Side-chain replacements in a nanobody against a Lamiales rhamnogalacturonan endolyase

A phenylalanine on a strand of the target, a rhamnogalacturonan endolyase from Lamiales, lay among charged residues at the site studied here. All structures and binding effects below were inferred by computation, not observed.

Target sequence, possibly a single domain: MDEREERGDSALFVEIDNGIVKITLSNPAGMITSIWYKNITNVLEYRLVEGRRGYYDIMWGKPDRNVSYFDRLECQSIRIVGETDDQVEVSFTRTWHQFLDGEVPLNIDKRYIVLRGLSGFYSYANLEHMAGWPDLNIYEARIAFKLHQDMIARTVGACGPSEVVGSFVV

Starting nanobody: EVQLVESGGGLVQAGGSLRLSCAASGSTLGENFNRWYRQAPGKQRELVASIESDGDTEYVDSVKGRFTISRDNAENTLYLQMNSLKPEDTAVYYCWDAPEDGPSPIYWGQGTQVTVSS

This is the structural model for those sequences.
Amino acid sequence: MDEREERGDSALFVEIDNGIVKITLSNPAGMITSIWYKNITNVLEYRLVEGRRGYYDIMWGKPDRNVSYFDRLECQSIRIVGETDDQVEVSFTRTWHQFLDGEVPLNIDKRYIVLRGLSGFYSYANLEHMAGWPDLNIYEARIAFKLHQDMIARTVGACGPSEVVGSFVV
Amino acid sequence: EVQLVESGGGLVQAGGSLRLSCAASGSTLGENFNRWYRQAPGKQRELVASIESDGDTEYVDSVKGRFTISRDNAENTLYLQMNSLKPEDTAVYYCWDAPEDGPSPIYWGQGTQVTVSS
């Protein structure tokens, strides 16, 4: 089966299909909206709203306040990082703006990588704290999937004025 | 204004059971992400269990098979049934509520103490 990709210029989602696994990703937020195995098994709960099926999330707070926030890392832009016969890599990015209290003060670059011949995909998120941005504590960082299998949650350590950079390979 | 009020904590012997409740006002729990967290002395607050708007649940490994999270949408109340309690379950337990839409403030209860004696 041929590997196919649908760009965001015509759709509410991006589709990456290597003939064994097919994933769909919301455009431009970069949420995982479906995962199909061999075209007959969708492993995500597709009856849920698309933004609630597969997502990264961060629980964070400001060090000088007793308030926490929950952010599902919705992105604003998409680009194709690389597309070869053996691999497709897509990047979803968000630049932080100081007007939204709930958005973690980090630039986000979420990646999804599908390889030829494998019955899975890789995903990671690069998180970048720029000089002069407010300090933050990260209490939890997770990749959540709404499926029957275990979901992996990983807490990235709290940082004072330092940067937090995290990557998760699924 | 969102308010979350926990109850049901107390002192219990190892092997015993407790049921925690979290009554909410100003928020409709059935539309949100809900969680129980706990914080033992000298430790960071940690996730215990979560329940989503569709009723889907998730547990940390240390409580799987012993704890059950549930929600009564008609009473707008979140529950944690804790069975086979161990001394290492001793902590303050917190109710947690966050909207599923957009980045948002998290609402916490004041906490309820659970003490498990050996």

Residues are numbered sequentially along each chain, not by an antibody scheme.

Trial 1. Alanine was put in place of the binder's Arg35 (CDR1), which formed salt bridges with target Asp57 and Glu140, close to the like-charged Arg142. The variant's predicted grip was far looser than that of the start. No reliable binding pose emerged, suggesting that pairing with the acids mattered more than any repulsion from Arg142.

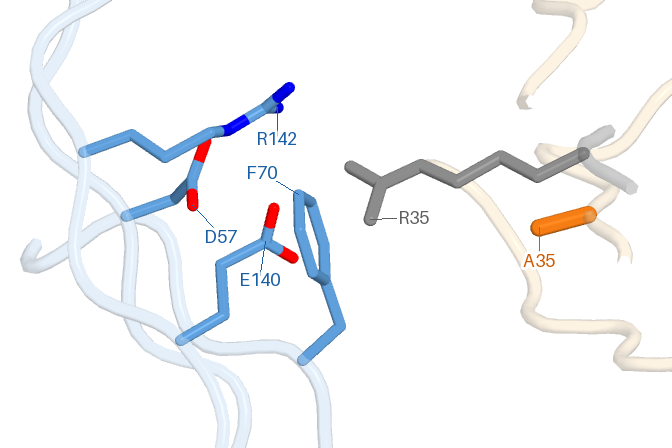
Alanine in place of Arg35 near target Asp57, Phe70, Glu140 and Arg142, with the old side chain gray, the new one orange and target residues blue. These views use one predicted model apiece and draw its polar contacts as dashes; the description keeps to bonds found in a majority of the models.

Trial 2. Serine replaced Pro103 (CDR3), which rested against target Asp71, Gly102 and Glu103. Predicted affinity held steady, and the starting design was kept. The pose shifted, leaving Ser103 only grazing target Phe70 and pulling binder Phe33 off Phe70 and Arg72. New contacts, including binder Arg45 with target Tyr139 and binder Ser104 with target Tyr69, may have compensated.

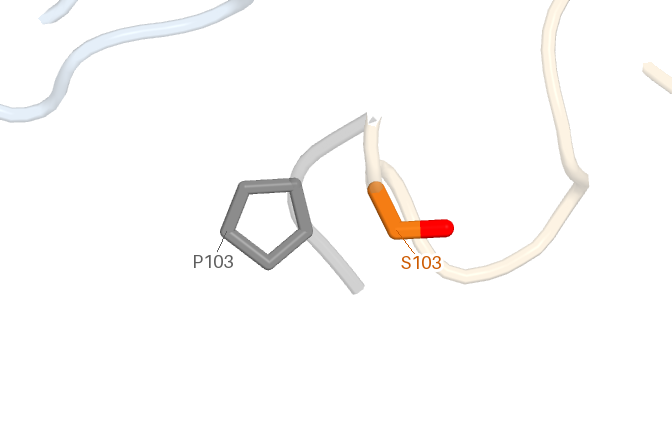
Serine in place of Pro103, with the old binder laid onto the new pose.

Trial 3. Methionine replaced Trp96 (CDR3), which lay against target Met59 and Phe70. Modelled binding resembled that of the start, which was again kept. Met96 made no lasting contact and some packing elsewhere was lost, so the large ring appeared dispensable, although the contacts did not explain why.

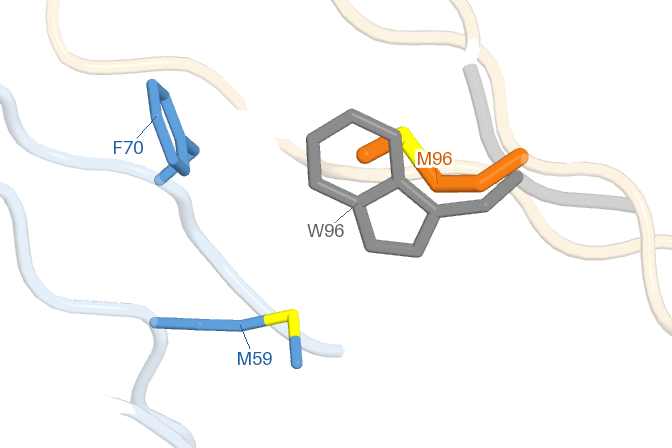
Methionine in place of Trp96, with target Met59 and Phe70.

Trial 4. CDR1 received lysine in place of Phe33, which touched target Phe70 and Arg72, and asparagine in place of the salt-bridging Arg35. Computed affinity turned out far lower, and no dependable pose was found. Given trial 1, losing Arg35 could have sufficed, so the effect of lysine near the positive Arg72 remained unknown.

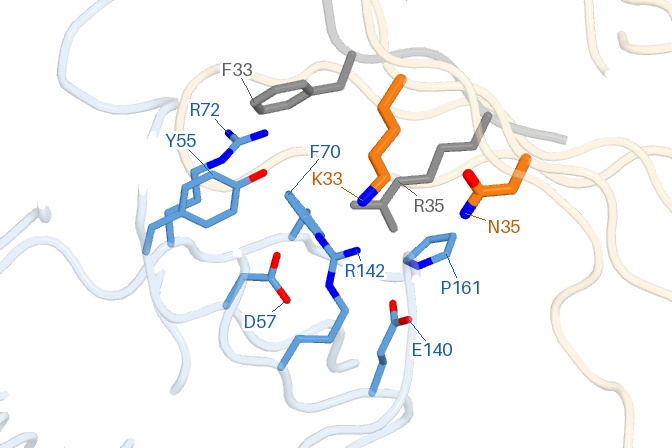
Lysine in place of Phe33 and asparagine in place of Arg35, with target Asp57, Phe70, Arg72, Glu140 and Arg142 among those drawn.

Trial 5. Leucine replaced Phe33, the neighbor of target Phe70 and Arg72, and serine replaced Asp56 (CDR2), which brushed target Lys146. The predicted grip was tighter than before, and both replacements were carried forward. Leu33 kept the nonpolar contact with Phe70 but left Arg72, while Ser56 lightly touched target Leu48. Binder Glu52 gained a salt bridge with Arg72 and binder Glu100 a backbone hydrogen bond with target Arg52, although binder Ala98 left Phe70. The smaller leucine may have freed Arg72 to pair, but neither replacement was tested alone.

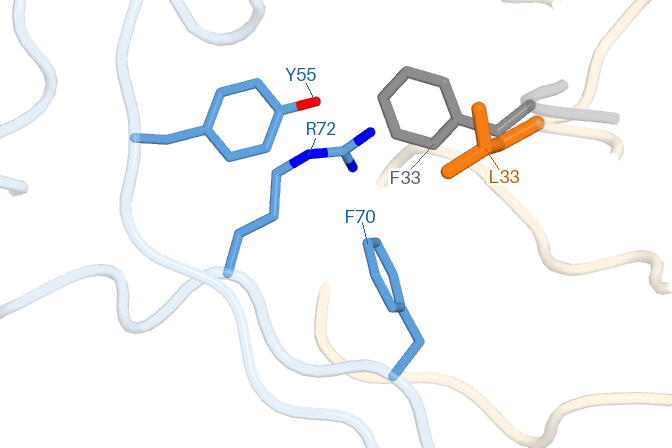
Leucine in place of Phe33, with target Tyr55, Phe70 and Arg72.

Trial 6. Threonine replaced Tyr59 (CDR2), which had only marginal contact with target Ile152. Expected affinity held steady, and the replacement was not kept. Thr59 had no persistent partner, and binder Ala98 returned to target Phe70. Position 59 probably lay too near the interface's edge to contribute much.

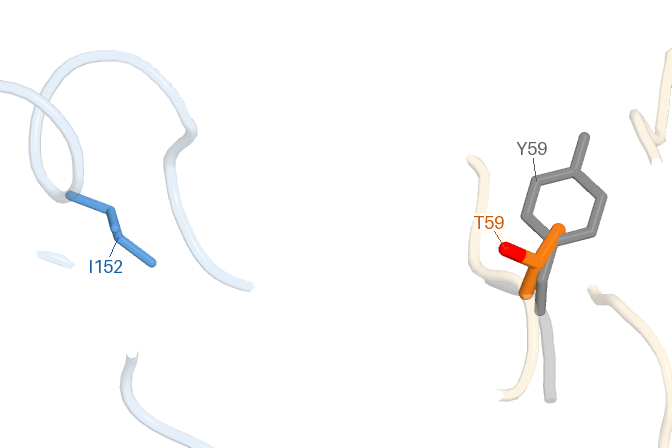
Threonine in place of Tyr59, with target Ile152.

Trial 7. In CDR3, glutamate replaced Asp101, which grazed target Arg52, and isoleucine replaced Ser104, whose backbone hydrogen-bonded to that of target Phe70. Predicted binding trailed far behind that of the best design so far, with no credible pose. Glutamate preserved the charge, so a bulky, branched residue at the backbone pairing was the likelier cause, though the effects were not separated.

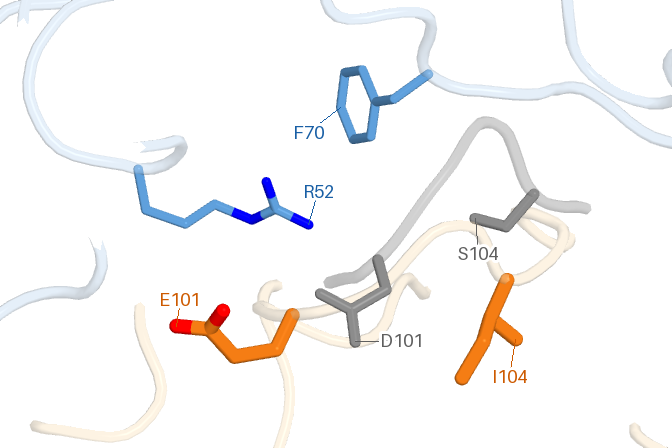
Isoleucine in place of Ser104 and glutamate in place of Asp101, with target Arg52 and Phe70.

Trial 8. Serine replaced Arg35, which now touched target Phe70 as well as Asp57 and Glu140. Methionine replaced Ile106 (CDR3), which nestled against target Met59, Ser68, Tyr69 and Phe70 and shared a backbone hydrogen bond with Ser68. Computed affinity was far lower, and the pose could not be placed reliably. The missing arginine was again a sufficient explanation, leaving methionine unassessed.

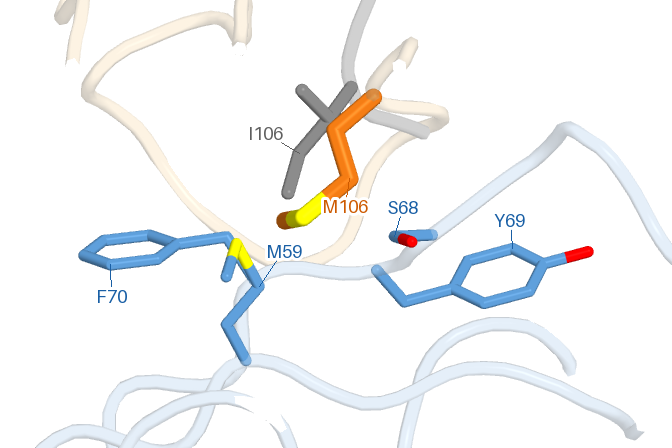
Methionine in place of Ile106, with target Met59, Ser68, Tyr69 and Phe70.

Trial 9. Phenylalanine replaced Tyr59, at the fringe of target Ile152, and glutamate replaced Ser104, the backbone partner of target Phe70. The modelled grip was looser than before. Phe59 made no stable contact, while Glu104 lost the backbone bond and only skimmed target Tyr69 and Phe70. Since position 59 had tolerated threonine, the disrupted pairing was the more plausible cause.

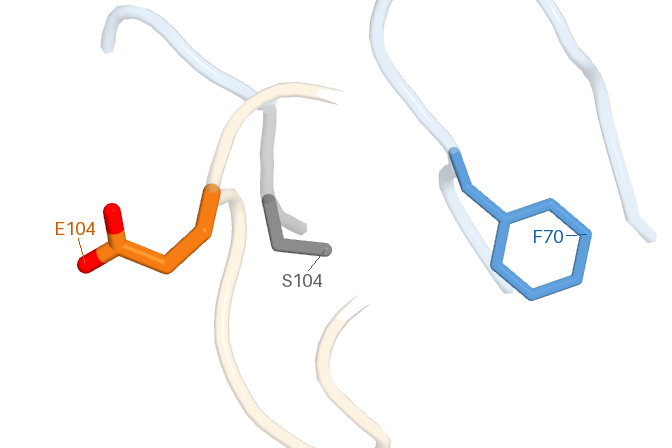
Glutamate in place of Ser104, with target Phe70.

Trial 10. Aspartate replaced Glu100 (CDR3), which formed a salt bridge with target Arg52 and backbone hydrogen bonds with Arg52 and Arg72. Valine replaced Ile106, which lay against target Met59 and Ser68 through Phe70. Predicted affinity held steady, and neither was retained. Asp100 formed salt bridges with both arginines but lost the backbone bond to Arg72; Val106 gave up only Met59. Preserving an acid and a branched nonpolar residue probably preserved their roles.

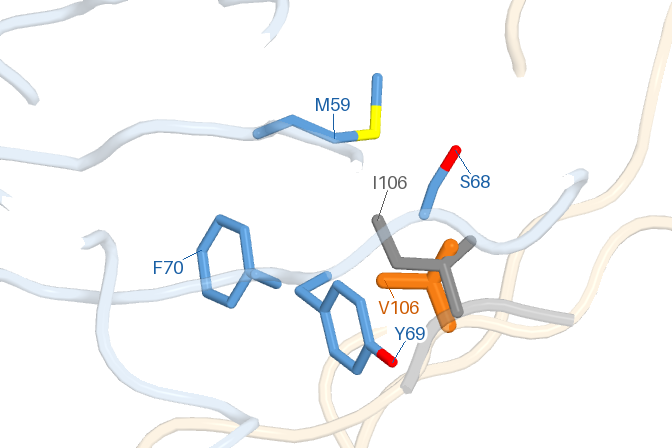
Valine in place of Ile106, with target Met59, Ser68, Tyr69 and Phe70.

Trial 11. Serine replaced Pro99 (CDR3), which had no consistent target contact. Predicted binding surpassed that of the best design so far, and Ser99 was carried forward alongside Leu33 and Ser56. The serine itself only brushed target Phe70. However, binder Asp54 gained a salt bridge with target Arg53, and binder Ala98 settled against Phe70 while Arg35 left that ring. The benefit was probably indirect, with removal of the rigid proline letting the loop adjust.

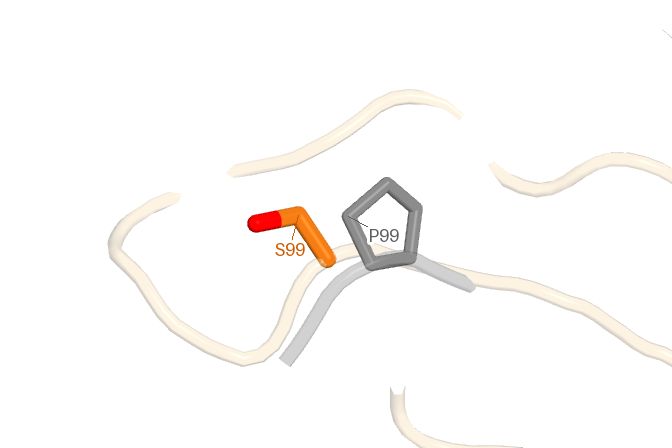
Serine in place of Pro99.

Trial 12. Serine was again put in place of Pro103, now in the Ser99 design, where the proline still met target Asp71, Gly102 and Glu103. Computed affinity turned out far lower. The pose shifted and Ser103 found no lasting partner. Binder Asp54 lost target Arg53, Ala98 left target Phe70, and Ser104 lost its backbone bond. The contrast with trial 2 suggested that the loop could spare either proline but not both, although positions 33 and 56 also differed.

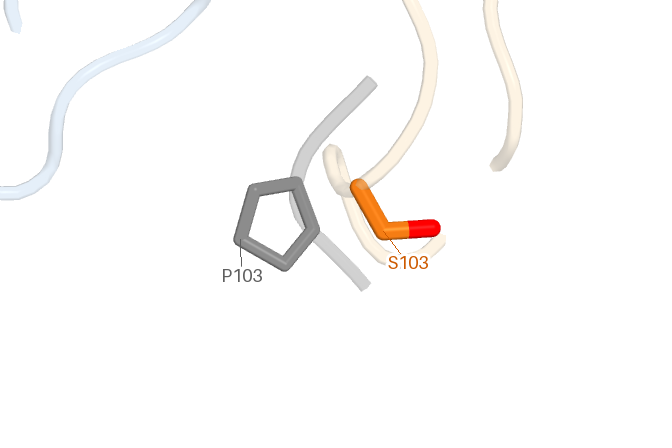
Serine in place of Pro103 in the Ser99 design, with the old binder laid onto the new pose.

Trial 13. Tyrosine replaced Asp101, by now in a salt bridge with target Arg52, and asparagine replaced Ser104, still paired with the target Phe70 backbone. The predicted grip was far looser. Tyr101 lay against Arg52 without offering a countercharge, while Asn104 kept the backbone bond. The lost salt bridge may have been responsible, but a cost from enlarging residue 104 could not be excluded.

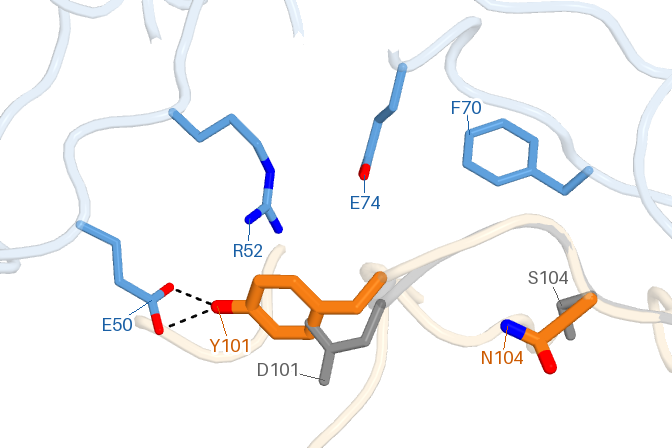
Asparagine in place of Ser104 and tyrosine in place of Asp101, with target Glu50, Arg52, Phe70 and Glu74.

Trial 14. Tyrosine replaced Leu33, which packed against target Phe70. Modelled affinity held steady, and leucine was retained. Tyr33 touched Phe70 and target Arg72 and hydrogen-bonded to target Arg142. The position evidently had room for a ring, but the added contacts brought no net gain, perhaps because burying polar groups carried a cost.

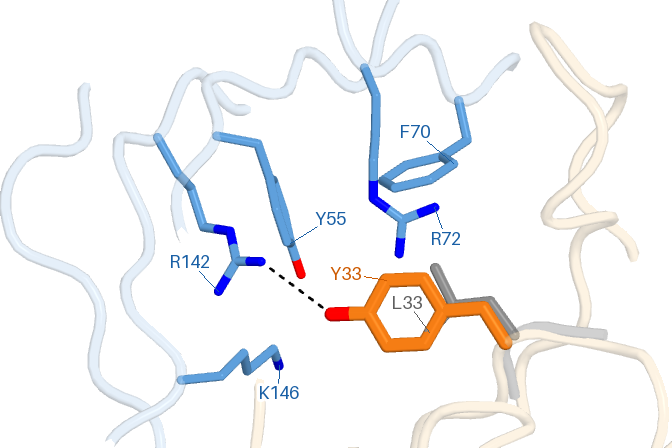
Tyrosine in place of Leu33, with target Tyr55, Phe70, Arg72, Arg142 and Lys146.

Trial 15. Phenylalanine replaced Leu33 and glycine replaced Ala98 (CDR3), both of which touched target Phe70. Predicted binding fell far short of that of the best design so far. Phe33 reached target Arg52, Phe70 and Arg72, but Gly98 made no steady contact. Binder Glu52 and Asp54 lost their salt bridges with target Arg72 and Arg53, and binder Glu100 its backbone bond with Arg52. Because tyrosine had been tolerated at 33, a loop loosened by glycine was a plausible cause, though not an isolated one.

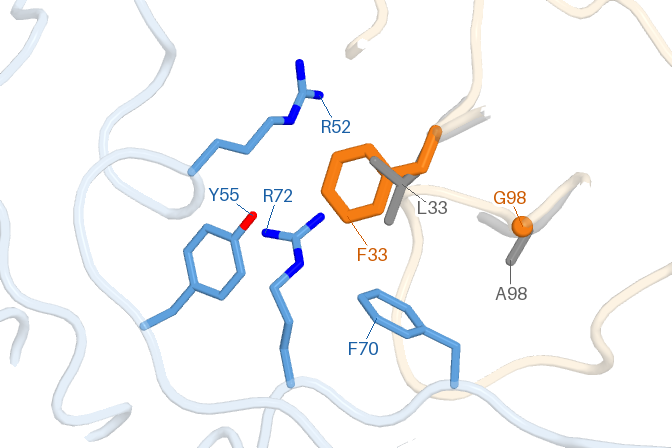
Phenylalanine in place of Leu33 and glycine in place of Ala98, with target Arg52, Tyr55, Phe70 and Arg72.

The best design overall came from trial 11 and carried Leu33, Ser56 and Ser99. It was predicted to bind far better than the start, with a confidently modelled interface.

Final sequence: EVQLVESGGGLVQAGGSLRLSCAASGSTLGENLNRWYRQAPGKQRELVASIESDGSTEYVDSVKGRFTISRDNAENTLYLQMNSLKPEDTAVYYCWDASEDGPSPIYWGQGTQVTVSS

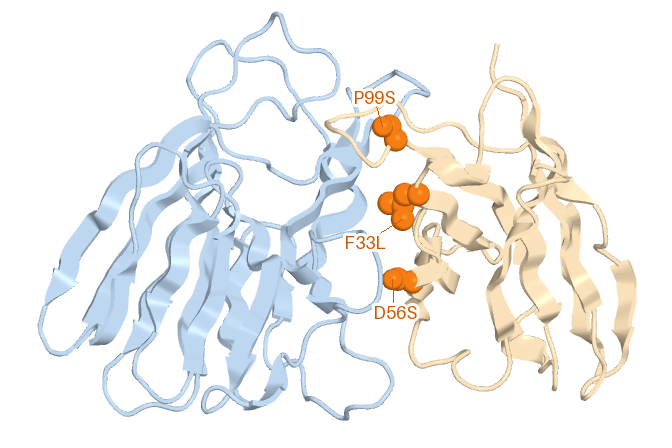
The final complex, with the target pale blue, the binder pale orange and side chains differing from the start as orange spheres.

The predictions favored a binder that covered target Phe70 with nonpolar side chains and matched the surrounding charges. Binder Arg35, opposite target Asp57 and Glu140, was the clearest requirement. Leucine or tyrosine suited binder position 33, with alanine at 98 and a branched nonpolar residue at 106, while methionine could stand in for Trp96. The backbones of binder residues 104 and 106 paired with target Phe70 and Ser68. Binder acids faced the target's positive residues: Glu52 met Arg72 and Lys146, Asp54 met Arg53, Glu58 met Arg142 and Lys146, and Glu100 and Asp101 met Arg52.

In CDR3, the predictions favored serine at 99 together with proline at 103. They argued against removing Arg35 or both prolines. Less certainly, because these replacements came only in pairs, they also argued against enlarging Ser104, removing the charge at 101 or putting glycine at 98.